User: The target is a DUF6968 family protein from Pseudomonadota, possibly a single domain of it: MPSQIFAAERIWFAVAPDGTEHEVVVAIGPPTKAERGEWRSVASVGCLETATHSIAGIDSWQAIELAMRFSARRIGHFAEIGWRFYWERGGELATAQDLACVS

The starting binder is this antibody Fv: VH: EVQLVESGGGLVQPGGSLRLSCAASGFTLSIFVMHWVRQAPGKGLEWVGWIIASIGSTDYADSVKGRFTISADTSKNTAYLQMNSLRAEDTAVYYCARDGPPSQYWGQGTLVTVSS VL: DIQMTQSPSSLSASVGDRVTITCRASQDVRNYLAWYQQKPGKAPKLLIYSASSLASGVPSRFSGSGSGTDFTLTISSLQPEDFATYYCQQTYSTPLTFGQGTKVEIK

Where does it sit?

Reply: With each chain numbered sequentially, VH D99 and VL T91 hydrogen-bond to the target's C47–T52 loop. VH I31, F32 and I55 lie against a target helix carrying F70, R73, R74, H77, F78 and I81. All structures and binding changes here are computed predictions, with nothing measured in a lab.

User: What's the verdict on VH T28→W, S54→G and G100→T together?

Reply: Unfavorable: predicted binding is weaker. VH W28 finds no steady partner, G54 gives up serine's hydrogen bond to target H77, and T100 only grazes the target. VH I31 also slips off target F78 and I81. No single mutation can be blamed, and the start remains the working design.

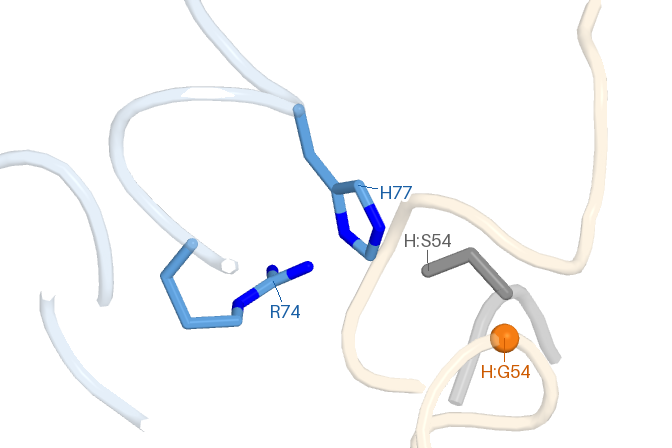
VH S54→G near target R74 and H77, with the old side chain gray, the new one orange and target residues blue. Each close-up shows one of several predicted models, with close polar atoms joined by dashes; a bond that most other predictions lack is treated as absent in the text.

User: Do VH S54→R, VL R30→P and VL T91→I make a better or a worse binder?

Reply: Neither; it is predicted to stay comparable. VH R54 forms a salt bridge with target E80, while VL P30 loses arginine's hydrogen bond to the target I5 backbone. VL I91 loses the hydrogen bond to target T50 but still rests against it and keeps its backbone bond to T52. Gains and losses may cancel.

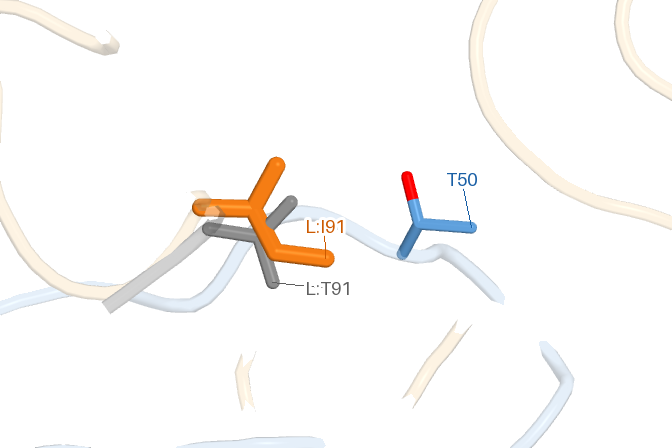
VL T91→I beside target T50.

User: Would VL R30→Y alone hurt binding?

Reply: No real effect is predicted. The hydrogen bond to the target I5 backbone gives way to a ring lying against target S3 and Q4, apparently an even trade.

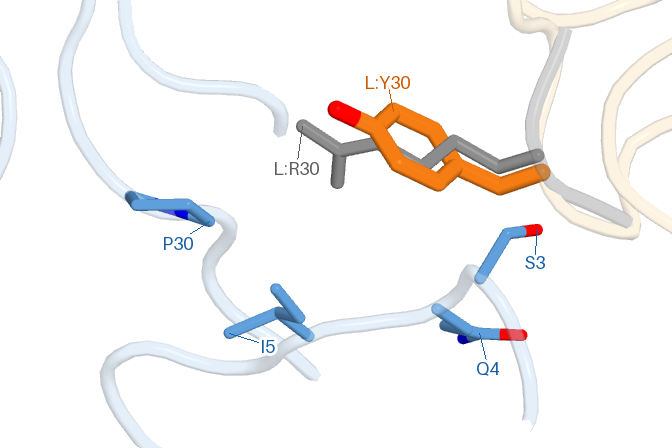
VL R30→Y with target S3, Q4, I5 and P30.

User: Is the VL T91→E variant worse than the working design?

Reply: Yes, far worse in the prediction, with no reliable placement on the target. Threonine fits against target T50 and hydrogen-bonds to its backbone. Since the variant with isoleucine here holds up, the likely problem is burying a negative charge, more than losing the hydroxyl.

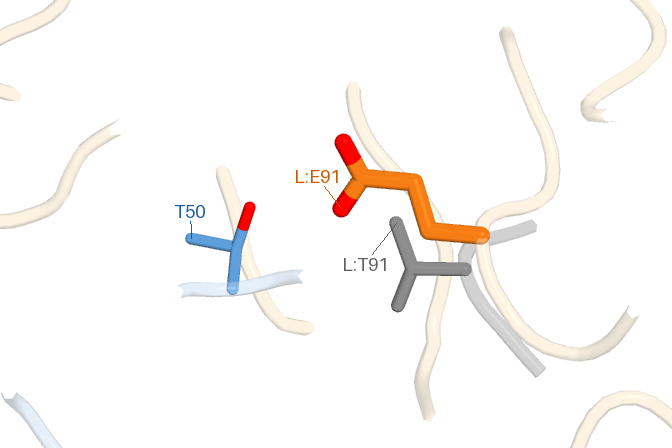
VL T91→E next to target T50.

User: Which binds more strongly, VH I31→W or the working design?

Reply: The working design, by a wide predicted margin. Isoleucine nestles against target H77, F78 and I81 while its backbone hydrogen-bonds to R74. Tryptophan's bulk may disturb that fit, though the variant's position is too uncertain to show how.

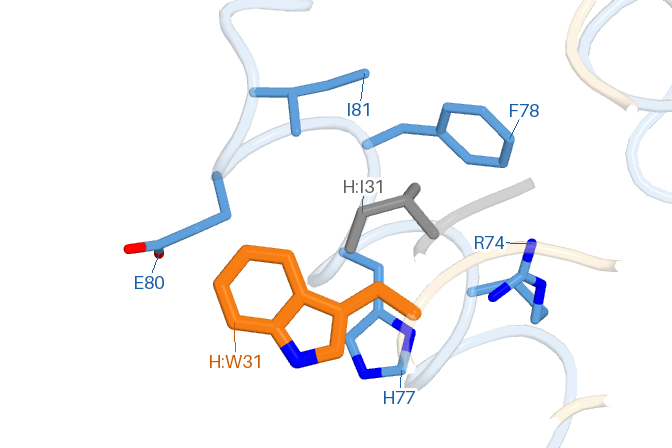
VH I31→W among target R74, H77, F78, E80 and I81.

User: Would one expect weaker binding from VH D99→S with VL Y32→D and Y49→T?

Reply: Yes, much weaker binding is expected, and no dependable complex emerges. The variant removes the aspartate that hydrogen-bonds to target T50 and A51, along with the rings covering target S44, T52 and C47. Any of these losses could matter.

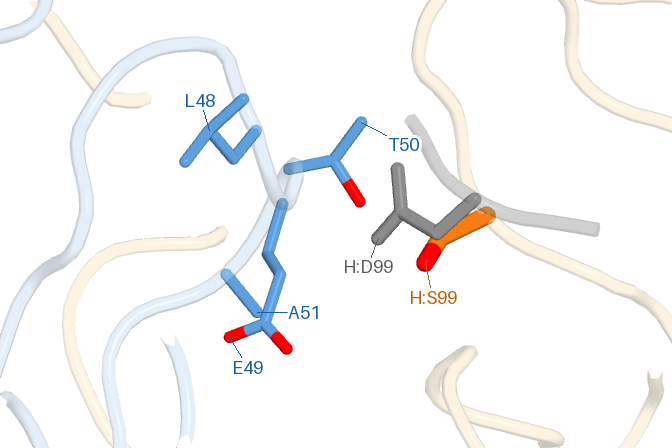
VH D99→S at target L48, E49, T50 and A51.

User: How do VH D99→K, VH G100→H and VL Y49→D fare?

Reply: Very unfavorably: predicted binding drops sharply, and the docking is uncertain. Lysine cannot accept hydrogen bonds from the target loop's backbone as aspartate can, histidine adds bulk beside that loop, and the ring on target C47 is gone. Their effects can't be separated.

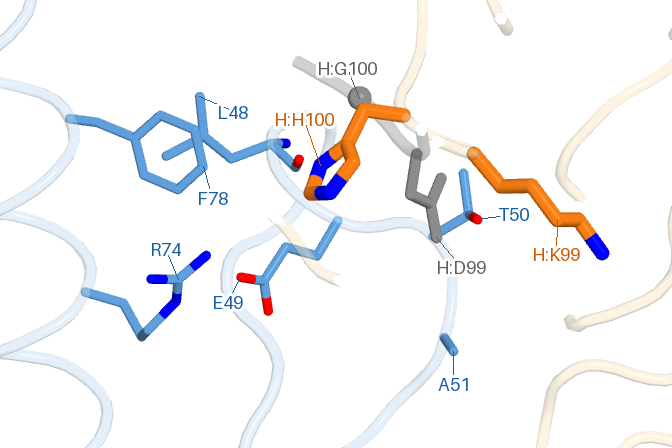
VH D99→K and G100→H with target L48–A51, R74 and F78.

User: Is the binder better or worse with VH T28→V, VL Y32→F and VL T91→N?

Reply: Neither; the prediction is comparable. VL F32 keeps target S44 and T52 and adds F6, suggesting the ring matters more than the hydroxyl. VL N91 stays against target T50 and bonds to T52 through its backbone. VH V28 has no steady contact, where threonine only brushed target I81.

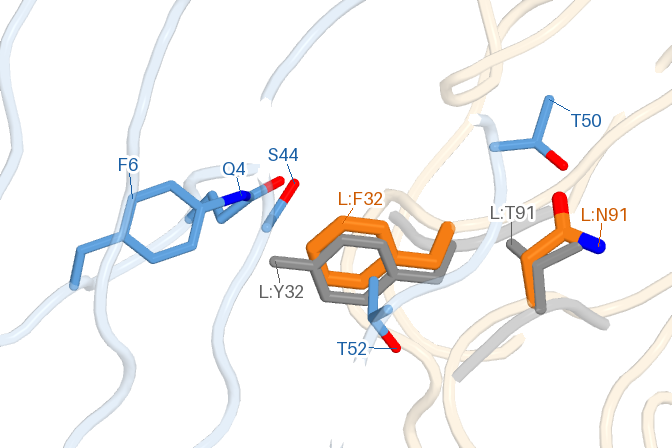
VL T91→N and Y32→F with target Q4, F6, S44, T50 and T52.

User: Does VH G100→K harm binding?

Reply: Yes, it's predicted to hurt badly, leaving no trustworthy binding arrangement. Glycine only skims target L48 and E49, so lost contacts explain little. CDR-H3 may need glycine's small size or backbone freedom here.

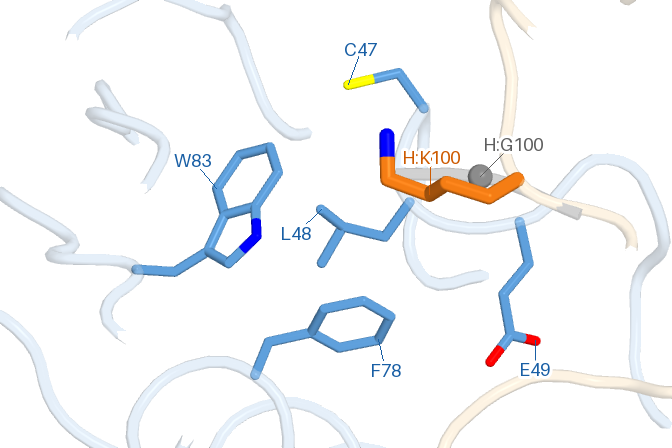
VH G100→K near target C47, L48, E49, F78 and W83.

User: Does VL Y49→V bind worse than the working design?

Reply: No, they're predicted to be comparable. This framework position switches from target C47 to T50, while VH I31 and F32 lose target F78. A smaller hydrophobic side chain seems tolerated.

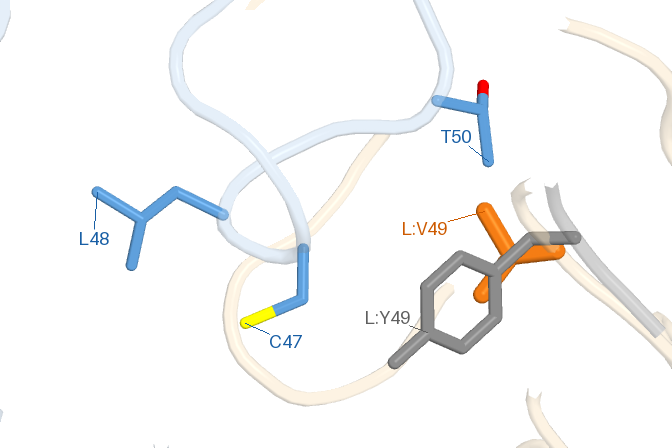
VL Y49→V with target C47, L48 and T50.

User: How does VH D99→Q rank against the working design?

Reply: The working design is predicted to bind far more strongly, and the variant finds no convincing position. This isolates VH D99. Its short carboxylate hydrogen-bonds to the target T50 side chain and the T50 and A51 backbone, and the longer, neutral glutamine probably cannot reproduce that geometry.

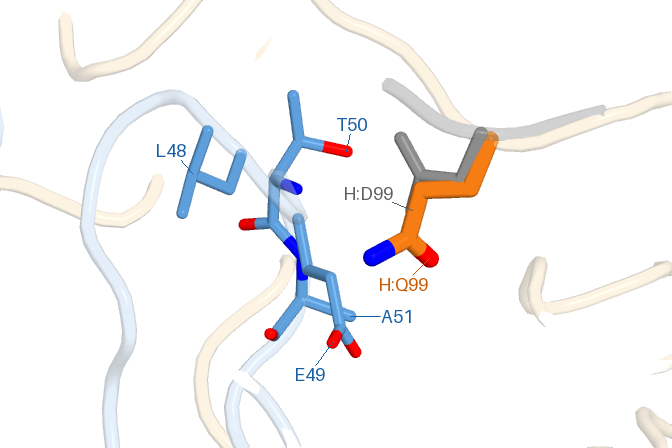
VH D99→Q beside target L48, E49, T50 and A51.

User: Should one anticipate weaker binding from VH P101→A?

Reply: No, stronger binding is anticipated, and this becomes the working design. Proline leans on target L48, F78 and W83, whereas alanine sits against C47. Removing the rigid ring may let CDR-H3 settle more comfortably along the target loop, despite the hydrophobic contacts given up.

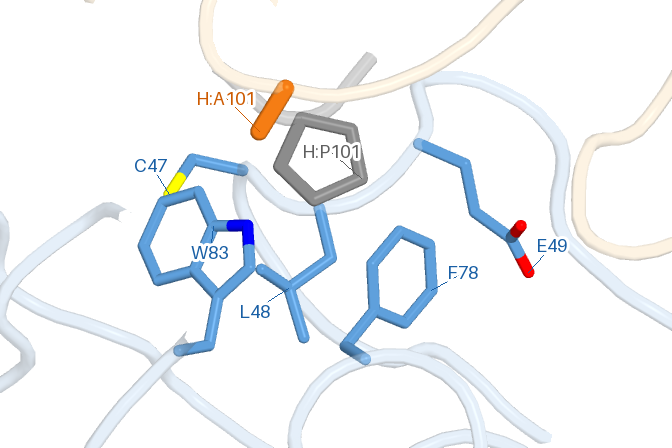
VH P101→A with target C47, L48, E49, F78 and W83.

User: What's the call on adding VH S54→A?

Reply: Indifferent: no real change is predicted. In the new working design, serine only brushes target R73, R74 and H77. Alanine likewise grazes R73 and H77, so the hydroxyl seems dispensable.

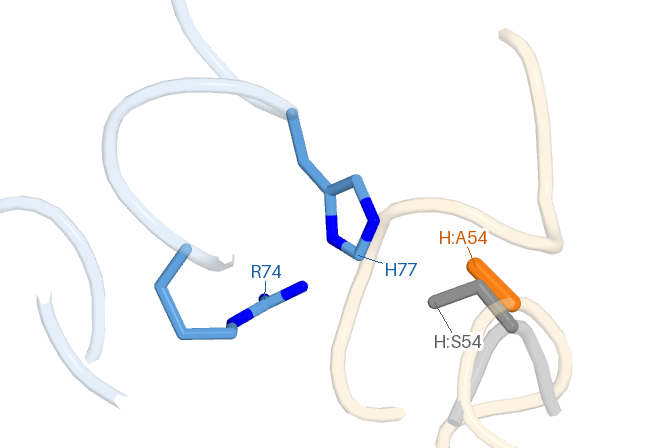
VH S54→A near target R74 and H77.

User: Do VH V33→T, VH S54→A and VL R30→Y improve or worsen the binder?

Reply: Neither; predicted binding stays similar, so VH P101→A is still the only mutation kept. VH T33 gains a hydrogen bond to target E49, VL Y30 meets target Q4, and VH A54 remains peripheral. However, VH D99 now lies close to target E49, and repulsion between the acids may offset the gains.

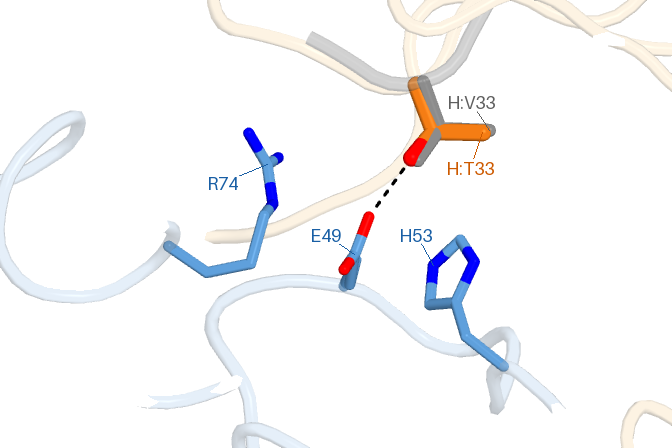
VH V33→T with target E49, H53 and R74.

User: Would VH S54→A with VL R30→Y and L96→V hurt?

Reply: No, they're predicted to help, and all three enter the working design. VL Y30 rests on target Q4, VH A54 stays peripheral, and VL V96 loses leucine's faint touch on target A51. Elsewhere, VH V33 meets target A51, VH I55 reaches H77 and VL Y32 hydrogen-bonds to S44, while VH W50 leaves H53. The first two mutations each look neutral alone, which hints at VL L96→V allowing a better fit, but no variant isolates it.

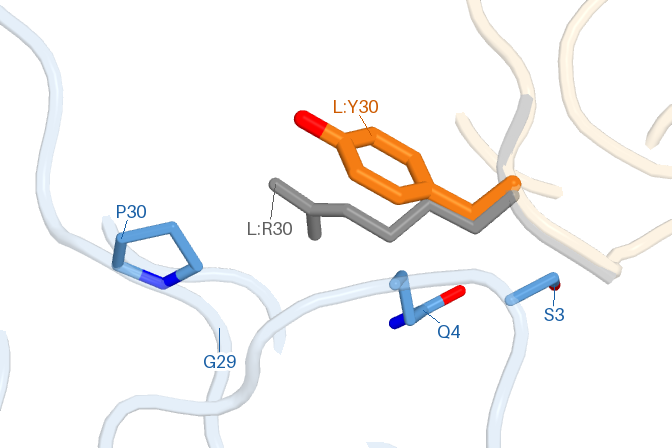
VL R30→Y with target S3, Q4, G29 and P30.

User: Is the variant with VH I31→W, VH G100→L and VL Y49→V worse than that design?

Reply: Yes, it's predicted to be worse. VH W31 keeps the backbone bond to target R74 but trades F78 for E80. VH L100 takes up target F78, and VL V49 moves from C47 to T50. VH A101 loses the backbone hydrogen bond it makes with target C47 in the working design, and VL Y30 leaves Q4. The added bulk may shift the loops.

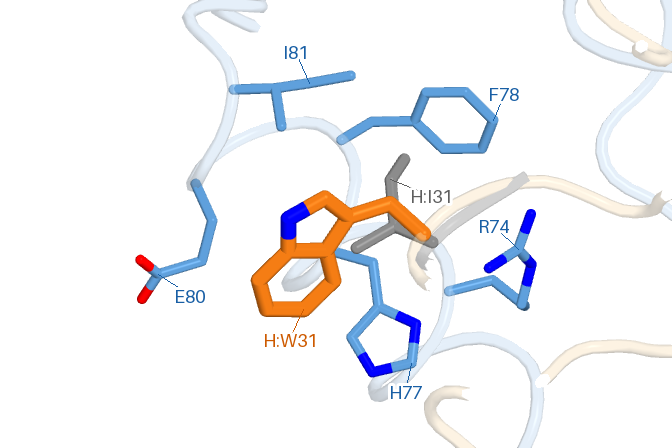
VH I31→W among target R74, H77, F78, E80 and I81.

User: Which is stronger, the working design or one with VH I31→T, VH D99→G and VL Y30→F?

Reply: The working design, by a large predicted margin; the variant can't be placed with confidence. Glycine removes the carboxylate holding target T50 and A51, threonine offers the target helix less hydrophobic surface, and phenylalanine drops a hydroxyl near target Q4. Given the VH D99→Q result, losing aspartate is the likeliest cause.

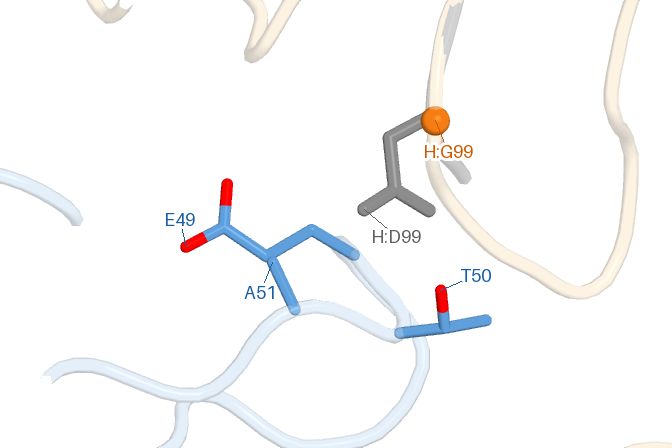
VH D99→G laid onto the earlier design's pose, with target E49, T50 and A51.

User: Would one expect VH G100→L, VH A101→N and VL Y30→R to bind less well?

Reply: Yes, weaker binding is expected. VH L100 contacts target C47 and T50, VH N101 leaves C47 to hydrogen-bond with L48 and W83, and VL R30 regains the I5 backbone. Meanwhile VH F32, I55 and P102 lose target F78, H77 and C47, respectively. The new bonds apparently don't make up for the rearrangement, though no one mutation is singled out.

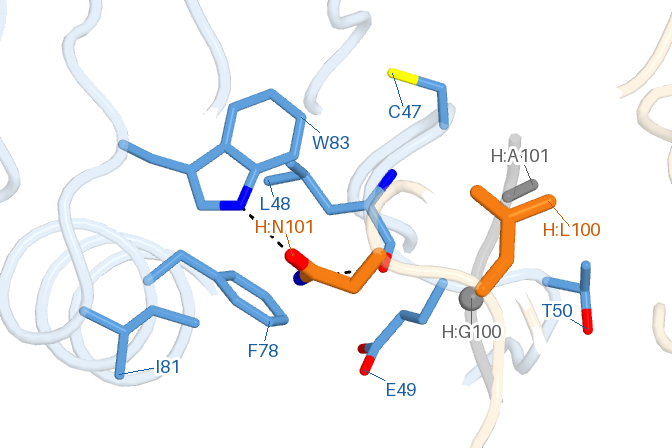
VH A101→N and G100→L, with the old binder laid onto the new pose, beside target C47–T50, F78, I81 and W83.

User: Which design is best overall, and what does this target want?

Reply: The best carries VH S54→A and P101→A with VL R30→Y and L96→V. It has a confidently modelled interface and is predicted to bind far better than the start: VH: EVQLVESGGGLVQPGGSLRLSCAASGFTLSIFVMHWVRQAPGKGLEWVGWIIAAIGSTDYADSVKGRFTISADTSKNTAYLQMNSLRAEDTAVYYCARDGAPSQYWGQGTLVTVSS VL: DIQMTQSPSSLSASVGDRVTITCRASQDVYNYLAWYQQKPGKAPKLLIYSASSLASGVPSRFSGSGSGTDFTLTISSLQPEDFATYYCQQTYSTPVTFGQGTKVEIK

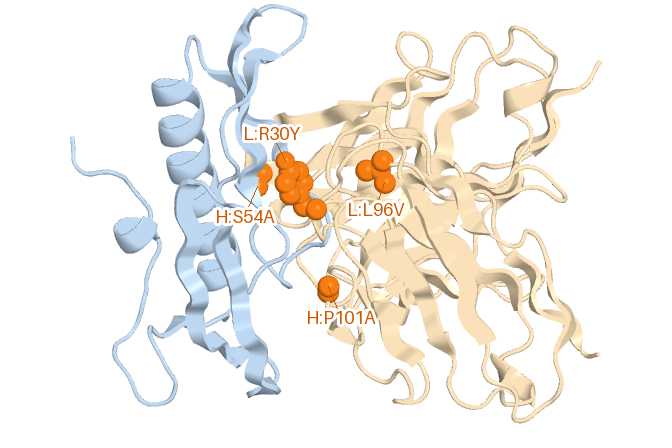
The final complex, with the target pale blue, the binder pale orange and side chains that differ from the start as orange spheres.

At the target's C47–T52 loop, the predictions favor aspartate at VH 99 to hydrogen-bond with T50 and A51, glycine at VH 100, and alanine at VH 101 against C47. They favor an uncharged residue at VL 91 beside target T50, and the aromatic rings at VL 32 and 92 stay on target S44, T52 and V42. On the target helix, they favor isoleucine at VH 31 against H77, F78 and I81, supported by VH F32 and I55.

VH 54 and VL 30 appear permissive, and VL 49 accepts valine. The predictions argue against replacing VH D99, enlarging VH G100, putting tryptophan at VH 31 or placing glutamate at VL 91.